Designing a minibinder against phosphomannomutase

The target is phosphomannomutase from Pseudomonadota.

Target sequence: MALTRRRGNPALEIFKAYDIRGIVDHTLTETTVQQIGHAVASDTLACQSDTVIVGRDGRLSGPRLVSALCDGIRAGGCDVVDIGMVATPCTYFASHHLNIGSAISVTGSHNPPEYNGLKIMVDGETLFGERIQRLRQRIETGELEHGMATTDKQILSRTT

Starting binder: GRIFQVLRLPSKDDPNKVDAFLFELTPEEPRYKQIGEGNVDRAALSPDGRAVVLLKDGRISSIPISSL

Predicted complex (target, then binder):
Amino acid sequence: MALTRRRGNPALEIFKAYDIRGIVDHTLTETTVQQIGHAVASDTLACQSDTVIVGRDGRLSGPRLVSALCDGIRAGGCDVVDIGMVATPCTYFASHHLNIGSAISVTGSHNPPEYNGLKIMVDGETLFGERIQRLRQRIETGELEHGMATTDKQILSRTT
Amino acid sequence: GRIFQVLRLPSKDDPNKVDAFLFELTPEEPRYKQIGEGNVDRAALSPDGRAVVLLKDGRISSIPISSL
Repeated sequence: MALTRRRGNPALEIFKAYDIRGIVDHTLTETTVQQIGHAVASDTLACQSDTVIVGRDGRLSGPRLVSALCDGIRAGGCDVVDIGMVATPCTYFASHHLNIGSAISVTGSHNPPEYNGLKIMVDGETLFGERIQRLRQRIETGELEHGMATTDKQILSRTT
Repeated sequence: GRIFQVLRLPSKDDPNKVDAFLFELTPEEPRYKQIGEGNVDRAALSPDGRAVVLLKDGRISSIPISSL
């Protein structure tokens, strides 16, 4: 037990001004990432959309965090479009091009290797400030939609 | 040097079809162009980095990046 957060709730410190970011297997776990995916799916449904695009960078924790993230999204009743390992701007492009307003980029950016993070778009806009804190609030209060996505599609992209 | 990324996405009109895009990653605004429409099964940069190679509708084709 390394943190004083409430049982079952994510560590408060990971919800930053412009993204969600933490130390993998400490403050940013598969359990926490699944909860975040569930909260994003709930916001997505509230905006009358039912699909979330997911991309990731090349960090070693990426695949298992994306798997947990997608499980959470599906638990909320949204489908997933997994576009694979691409730079964050490509994930945002996919959102605008496909007119799918919700997208998540799982990326450590310039953080040390033990970190990872989530940059989140809902309703065509990147989340920051209070909108990130509202995701946390959904998780803490249990204000989460429940359903089961029936399909998703994995589309792999490669860098040079 | 220049950094490119190939992106395959579901088509807007048919989610069972796949389109392909070439992205150039720059410190400024990324640039992009569509390089394939529908049934793009694979897309990758050529080994020398000068073209995009597509597998589309069972055919292999090559598009020089200089033409984009």

Every structure and outcome here comes from a computed prediction, not from an experiment.

1. Problem: Q5, on the binder's first strand, touches target V86, C90 and T159 and hydrogen-bonds to the A87 backbone. Does Q5E reduce predicted affinity? Solution: No, it stays about the same, and the parent sequence is kept. E5 retains the hydrogen bond and touches target V86 and A87, so the amide seems dispensable.

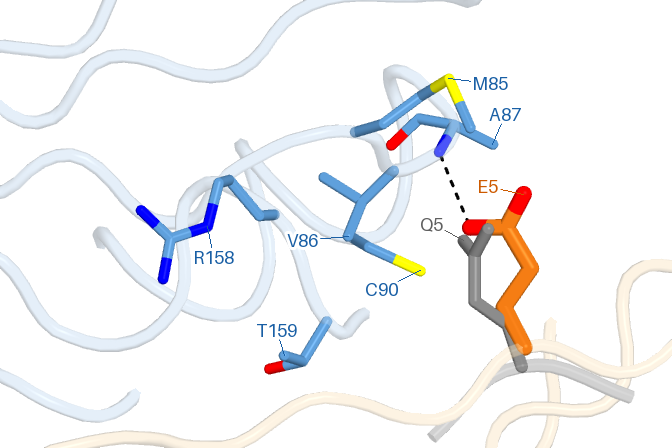
Q5E near target V86, A87 and C90, with the old side chain gray, the new one orange and target residues blue. Here and below, any dashes link polar atoms that lie close in one sampled model; some don't hold up in repeat predictions, and the text doesn't count them.

2. Problem: Binder L7, on the same strand, rests against target I83 and F93. In the model, does L7Q tighten or loosen the complex? Solution: It loosens the modelled complex greatly and is dropped. The binder has no reliable placement, probably because a polar amide suits this hydrophobic patch poorly.

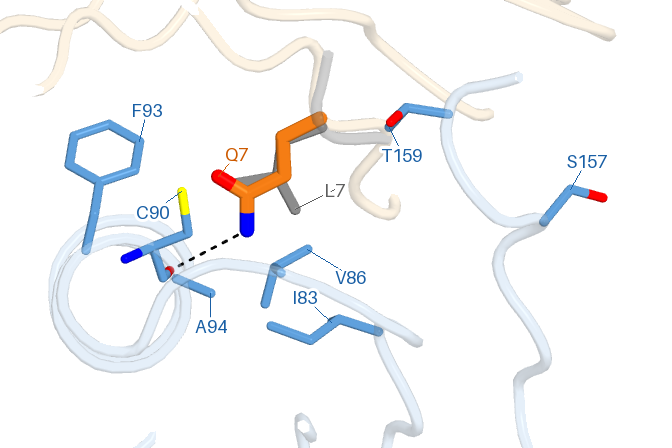
L7Q near target I83, C90 and F93.

3. Problem: Binder Q5 meets target V86, A87, C90 and T159, while second-strand F23 meets C90 and F93. Can we make Q5Y and F23L without losing predicted binding? Solution: Yes, binding is expected to improve, and this variant becomes the parent sequence. Y5 lies against target A87 and C90 without the old hydrogen bond, L23 keeps both partners, and binder L25 shifts from target A87 to P89. A ring at 5 and a smaller hydrophobe at 23 may fit better around C90, though neither is tested alone.

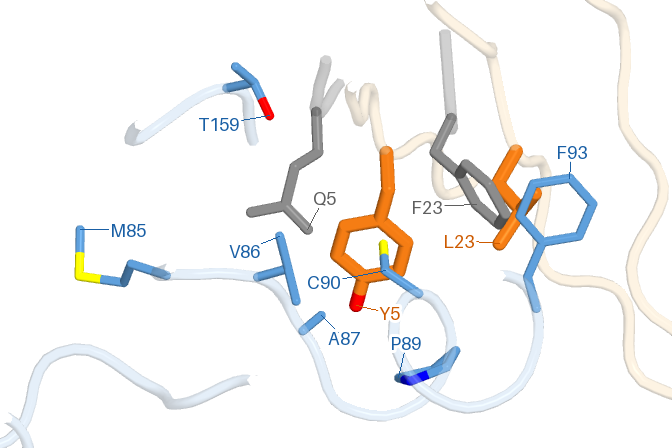
Q5Y and F23L near target A87, C90 and F93.

4. Problem: Binder L23 touches target C90 and F93, while fourth-strand A44 has no lasting contact. What impact do L23Y and A44M have on predicted binding? Solution: Most likely a strongly negative one, so both are discarded. Y23 keeps those partners and adds target P89, while M44 stays unengaged. The contacts do not explain the loss, though burying a hydroxyl may be costly.

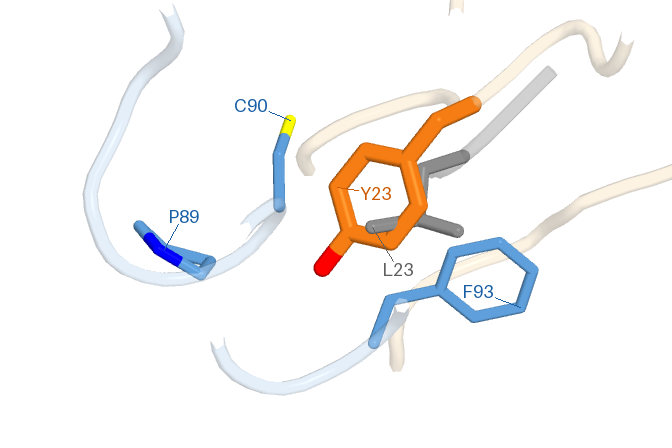
L23Y near target P89, C90 and F93.

5. Problem: On the binder, first-strand R8 touches target I155, and L23 touches C90 and F93. Do R8I and L23Q favor or disfavor binding? Solution: They are predicted to disfavor it heavily, and the parent sequence stands. No dependable complex emerges. A polar group facing the target's hydrophobic helix is a plausible cause, but R8I may contribute.

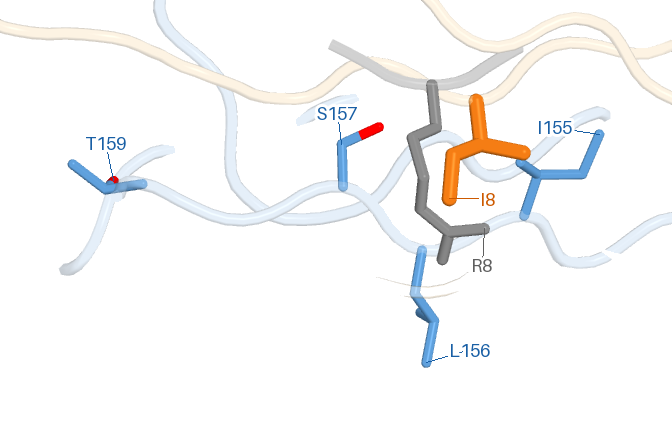
R8I near target I155, L156 and S157.

6. Problem: On the binder's first strand, L7 meets target C90 and F93, and L9 meets I83, F93, A94 and H97. Do L7F and L9K reduce predicted affinity? Solution: Yes, sharply, and neither is kept. The binder's position becomes uncertain, perhaps because lysine brings charge into a mostly nonpolar pocket or phenylalanine crowds its neighbors.

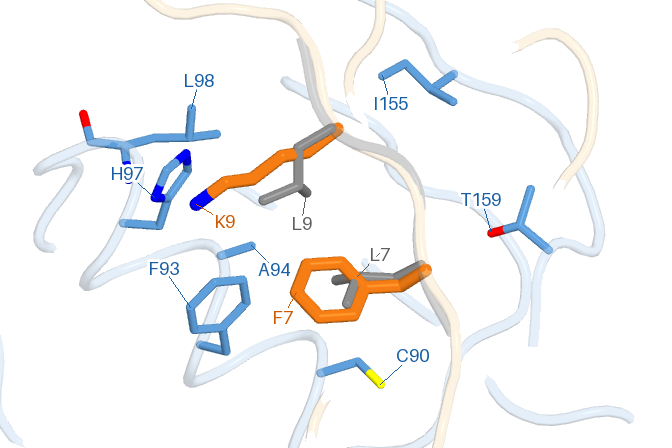
L7F and L9K, laid onto the parent's pose, near target C90, F93, A94 and H97.

7. Problem: Binder loop residue P15 grazes target K153, and fourth-strand A43 grazes T159. Do P15T and A43H tighten or loosen the modelled complex? Solution: Neither; predicted binding is about the same, and the parent sequence stays. The T15 backbone hydrogen-bonds to target K153, while H43 touches S157 and R158 and hydrogen-bonds to the latter's backbone. Extra contacts with this target loop apparently need not pay off.

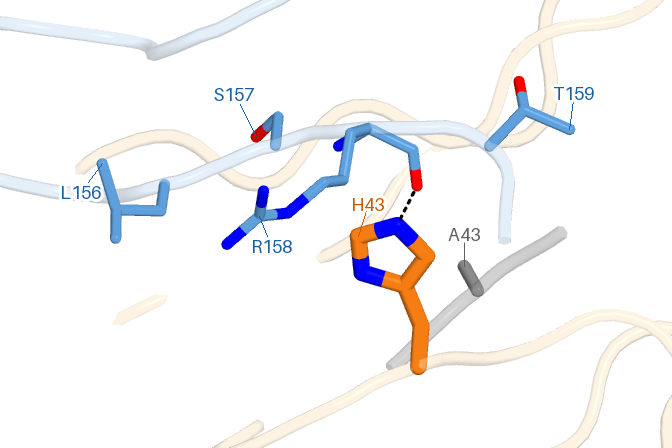
A43H near target S157, R158 and T159.

8. Problem: In the binder, loop residue N16 brushes target K153, second-strand L25 touches P89, and third-strand E37 has no stable partner. Can we make N16D, L25E and E37K without losing predicted binding? Solution: Yes, it is expected to improve, and all three mutations join the parent sequence. None of the new residues holds a steady contact, but binder Y5 gains target P89 and binder K12 gains L98. Aspartate near K153 may help electrostatically, though no single mutation can take the credit.

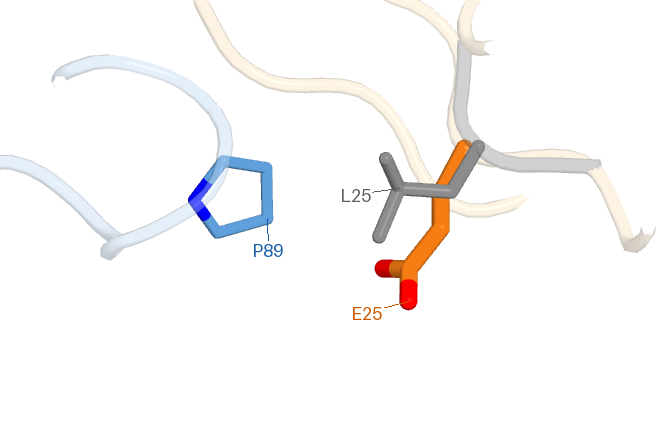
L25E near target P89.

9. Problem: Binder Y5 covers target A87, P89 and C90, second-strand F21 meets F93 and H97, and fourth-strand L45 has no lasting contact. How do Y5I, F21L and L45E affect predicted binding? Solution: Very negatively, most likely, so they are set aside. I5 reaches only target C90, L21 keeps both partners, and E45 is unengaged. Replacing two rings with smaller side chains probably thins the packing.

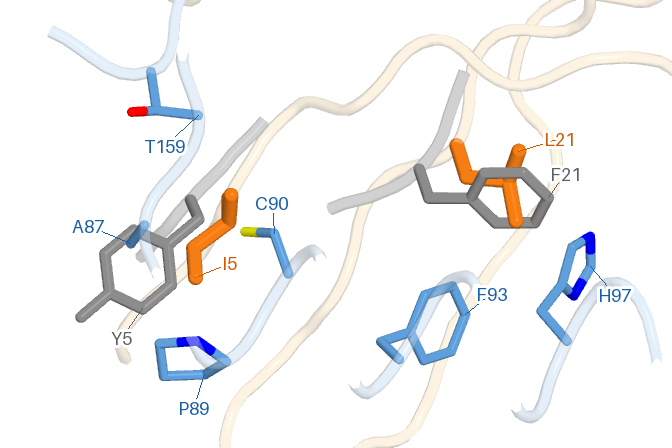
Y5I and F21L near target C90, F93 and H97.

10. Problem: The backbone of binder R8 hydrogen-bonds to target S157, and third-strand Y32 touches F93. Do R8F and Y32M favor or disfavor binding? Solution: The prediction strongly disfavors them, and both are dropped. Those contacts survive, but binder Y5, L9 and K12 lose target P89, I83 and L98, respectively. Despite gains elsewhere, the binder may be seated less well.

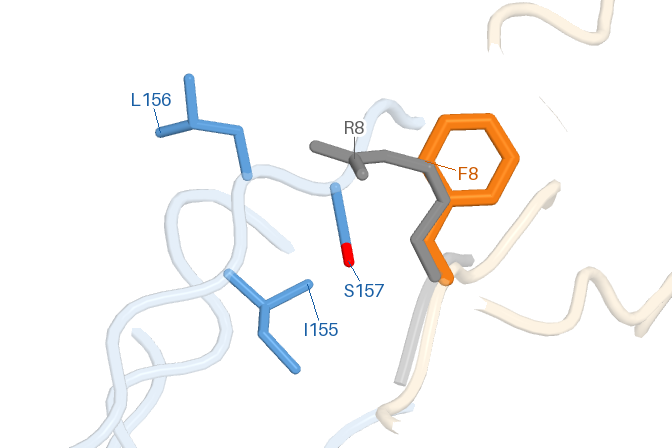
R8F near target I155, L156 and S157.

11. Problem: Binder L7 and L23 both touch target C90 and F93, while L45 has no steady partner. Do L7I, L23M and L45K reduce predicted affinity? Solution: Yes, they reduce it, and the parent sequence remains. I7 trades target F93 for V86, M23 adds P89, and K45 reaches T160. Isoleucine's branching may keep it from F93, although the other mutations could also matter.

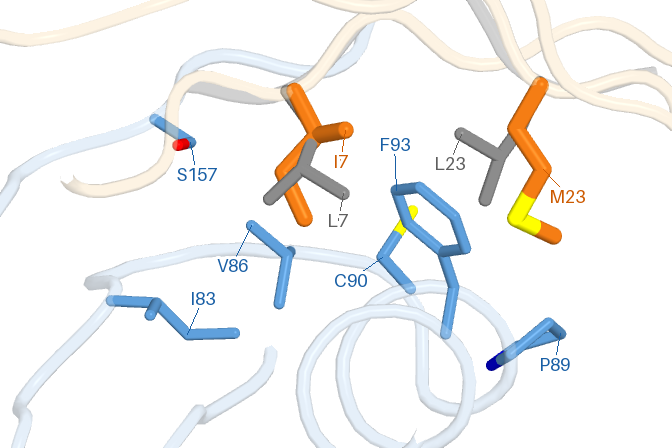
L7I and L23M near target V86, P89, C90 and F93.

12. Problem: Binder Y32 leans on target F93. Does Y32P tighten or loosen the modelled complex? Solution: Neither to any clear extent, so it is not adopted. P32 still touches F93, suggesting that this contact does not require an aromatic ring.

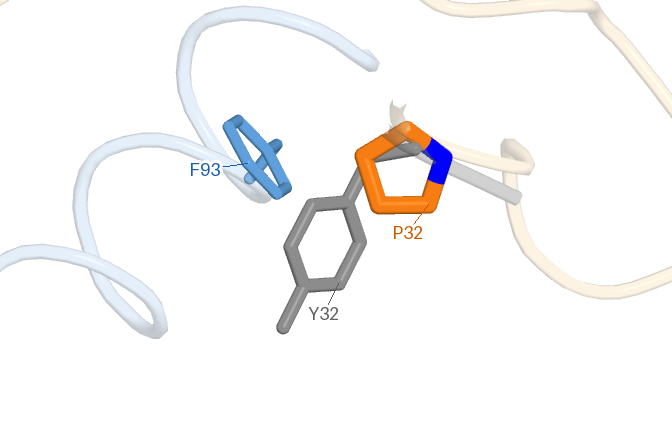
Y32P near target F93.

13. Problem: P30, on the binder's third strand, makes no sustained target contact. Can we make P30M without losing predicted binding? Solution: Yes, the prediction improves, and this variant becomes the parent sequence. M30 only skims target P89, while binder D16 forms a salt bridge with target K153. The benefit may be indirect, perhaps because removing proline relaxes the strand.

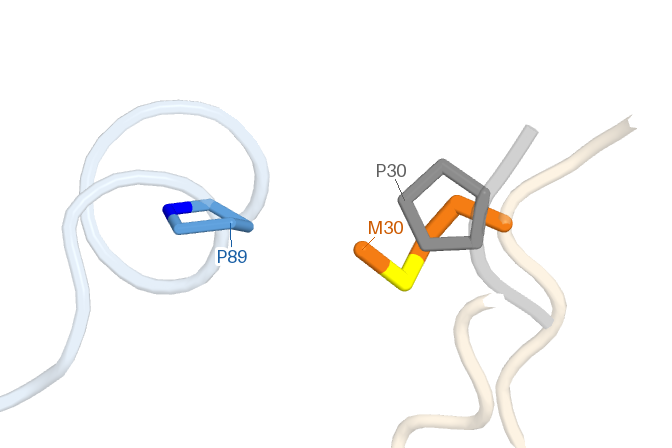
P30M near target P89.

14. Problem: Binder L23 sits against target C90 and F93, and E25 brushes P89. What impact do L23K and E25D have on predicted binding? Solution: Most likely a large negative one, and neither is kept. K23 loses target C90, D25 has no stable contact, and the salt bridge from binder D16 disappears. Charge against the hydrophobic helix is the likeliest cause.

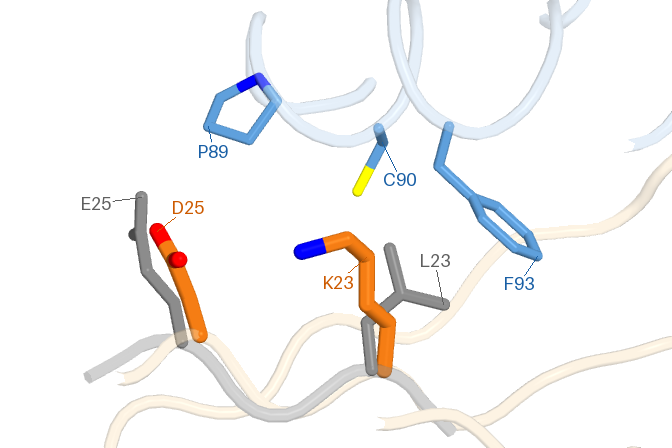
L23K and E25D near target P89, C90 and F93.

15. Problem: Binder Y5 covers target A87, P89 and C90, D16 pairs with K153, and binder loop residue S46 is unengaged. Do Y5D, D16N and S46T favor or disfavor binding? Solution: They are predicted to disfavor it greatly and are discarded. D5 retains only target C90, and neither N16 nor T46 holds a contact. Both the lost ring and the lost salt bridge may count.

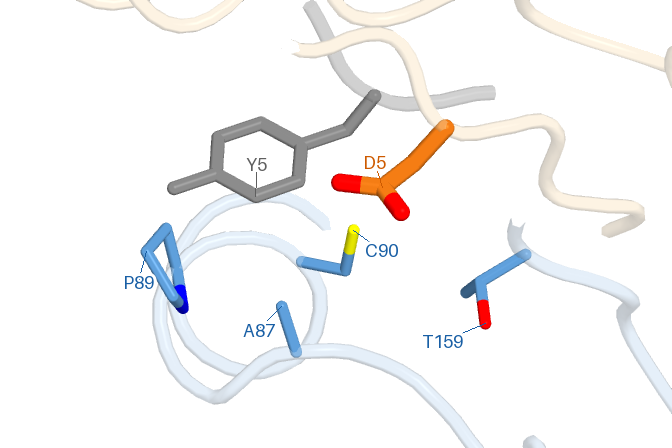
Y5D near target A87, P89 and C90.

16. Problem: Binder Y5 touches target A87, P89 and C90, second-strand V18 touches I155, and Y32 touches F93. Do Y5E, V18T and Y32H reduce predicted affinity? Solution: Yes, severely, so the parent sequence stays. E5 keeps only target C90, T18 releases I155, and H32 still meets F93. Glutamate earlier matched glutamine at 5, so lost packing at 5 and 18 seems a likelier cause than charge alone.

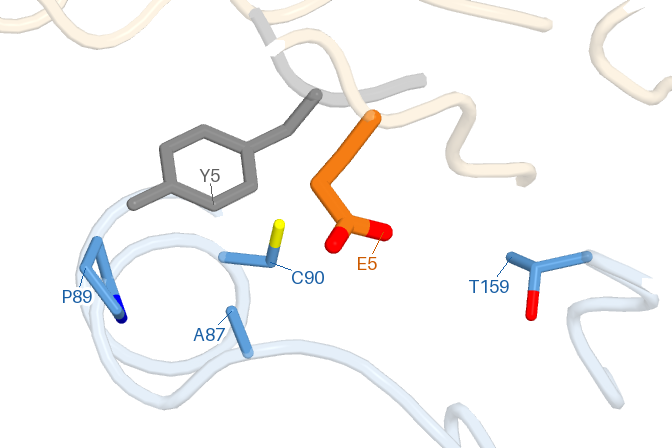
Y5E near target A87, P89 and C90.

17. Problem: Binder L9 nestles among target I83, F93, A94 and H97, and D16 pairs with K153. Do L9Q and D16Y tighten or loosen the modelled complex? Solution: They loosen it greatly in the prediction and are rejected. No trustworthy arrangement appears. Glutamine probably suits the pocket poorly, and tyrosine cannot form the salt bridge.

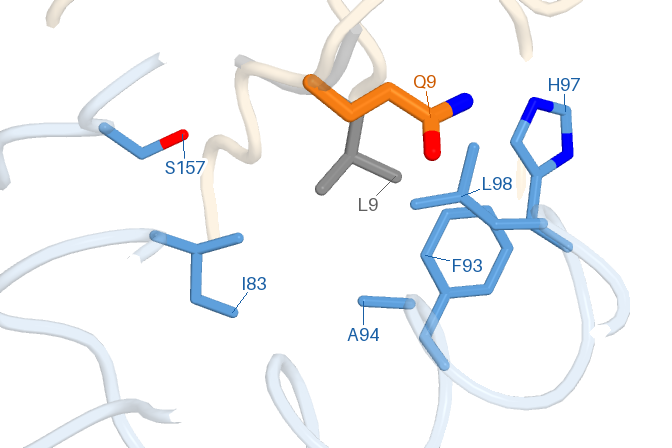
L9Q, laid onto the parent's pose, near target I83, F93, A94 and H97.

The best design is variant 13, carrying Q5Y, N16D, F23L, L25E, P30M and E37K. Its interface is confidently modelled, and its predicted binding is far better than that of the starting binder.

Final binder: GRIFYVLRLPSKDDPDKVDAFLLEETPEEMRYKQIGKGNVDRAALSPDGRAVVLLKDGRISSIPISSL

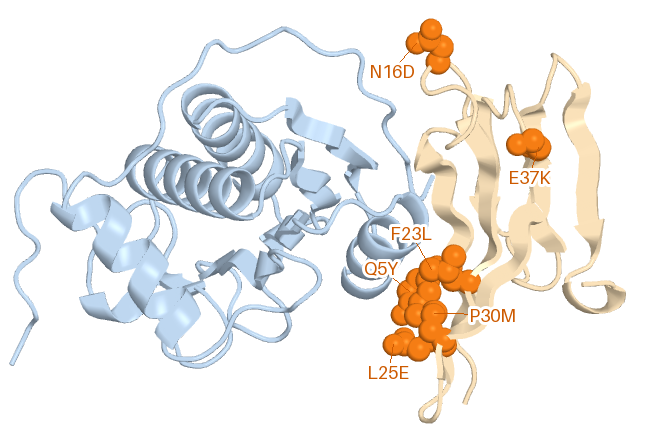
The final complex, with the target pale blue, the binder pale orange and the mutated side chains as orange spheres.

What does this target want from a binder? The predictions favor a hydrophobic strand surface against the target helix bearing C90, F93 and H97, with leucines at binder positions 7, 9 and 23, tyrosine at 5 and phenylalanine at 21. Among these, only L7 has the support of a single mutation; the rest are inferred from combined changes.

Around that core, the favored design has R8 hydrogen-bonding to target L156 and S157, P10 and V18 against target I155, and an acidic residue at 16 facing target K153. Methionine is preferred to proline at binder position 30, while 32 accepts tyrosine or proline. The predictions argue against polar or charged side chains at 7, 9 and 23, against tyrosine at 23, and against giving up the ring at 5.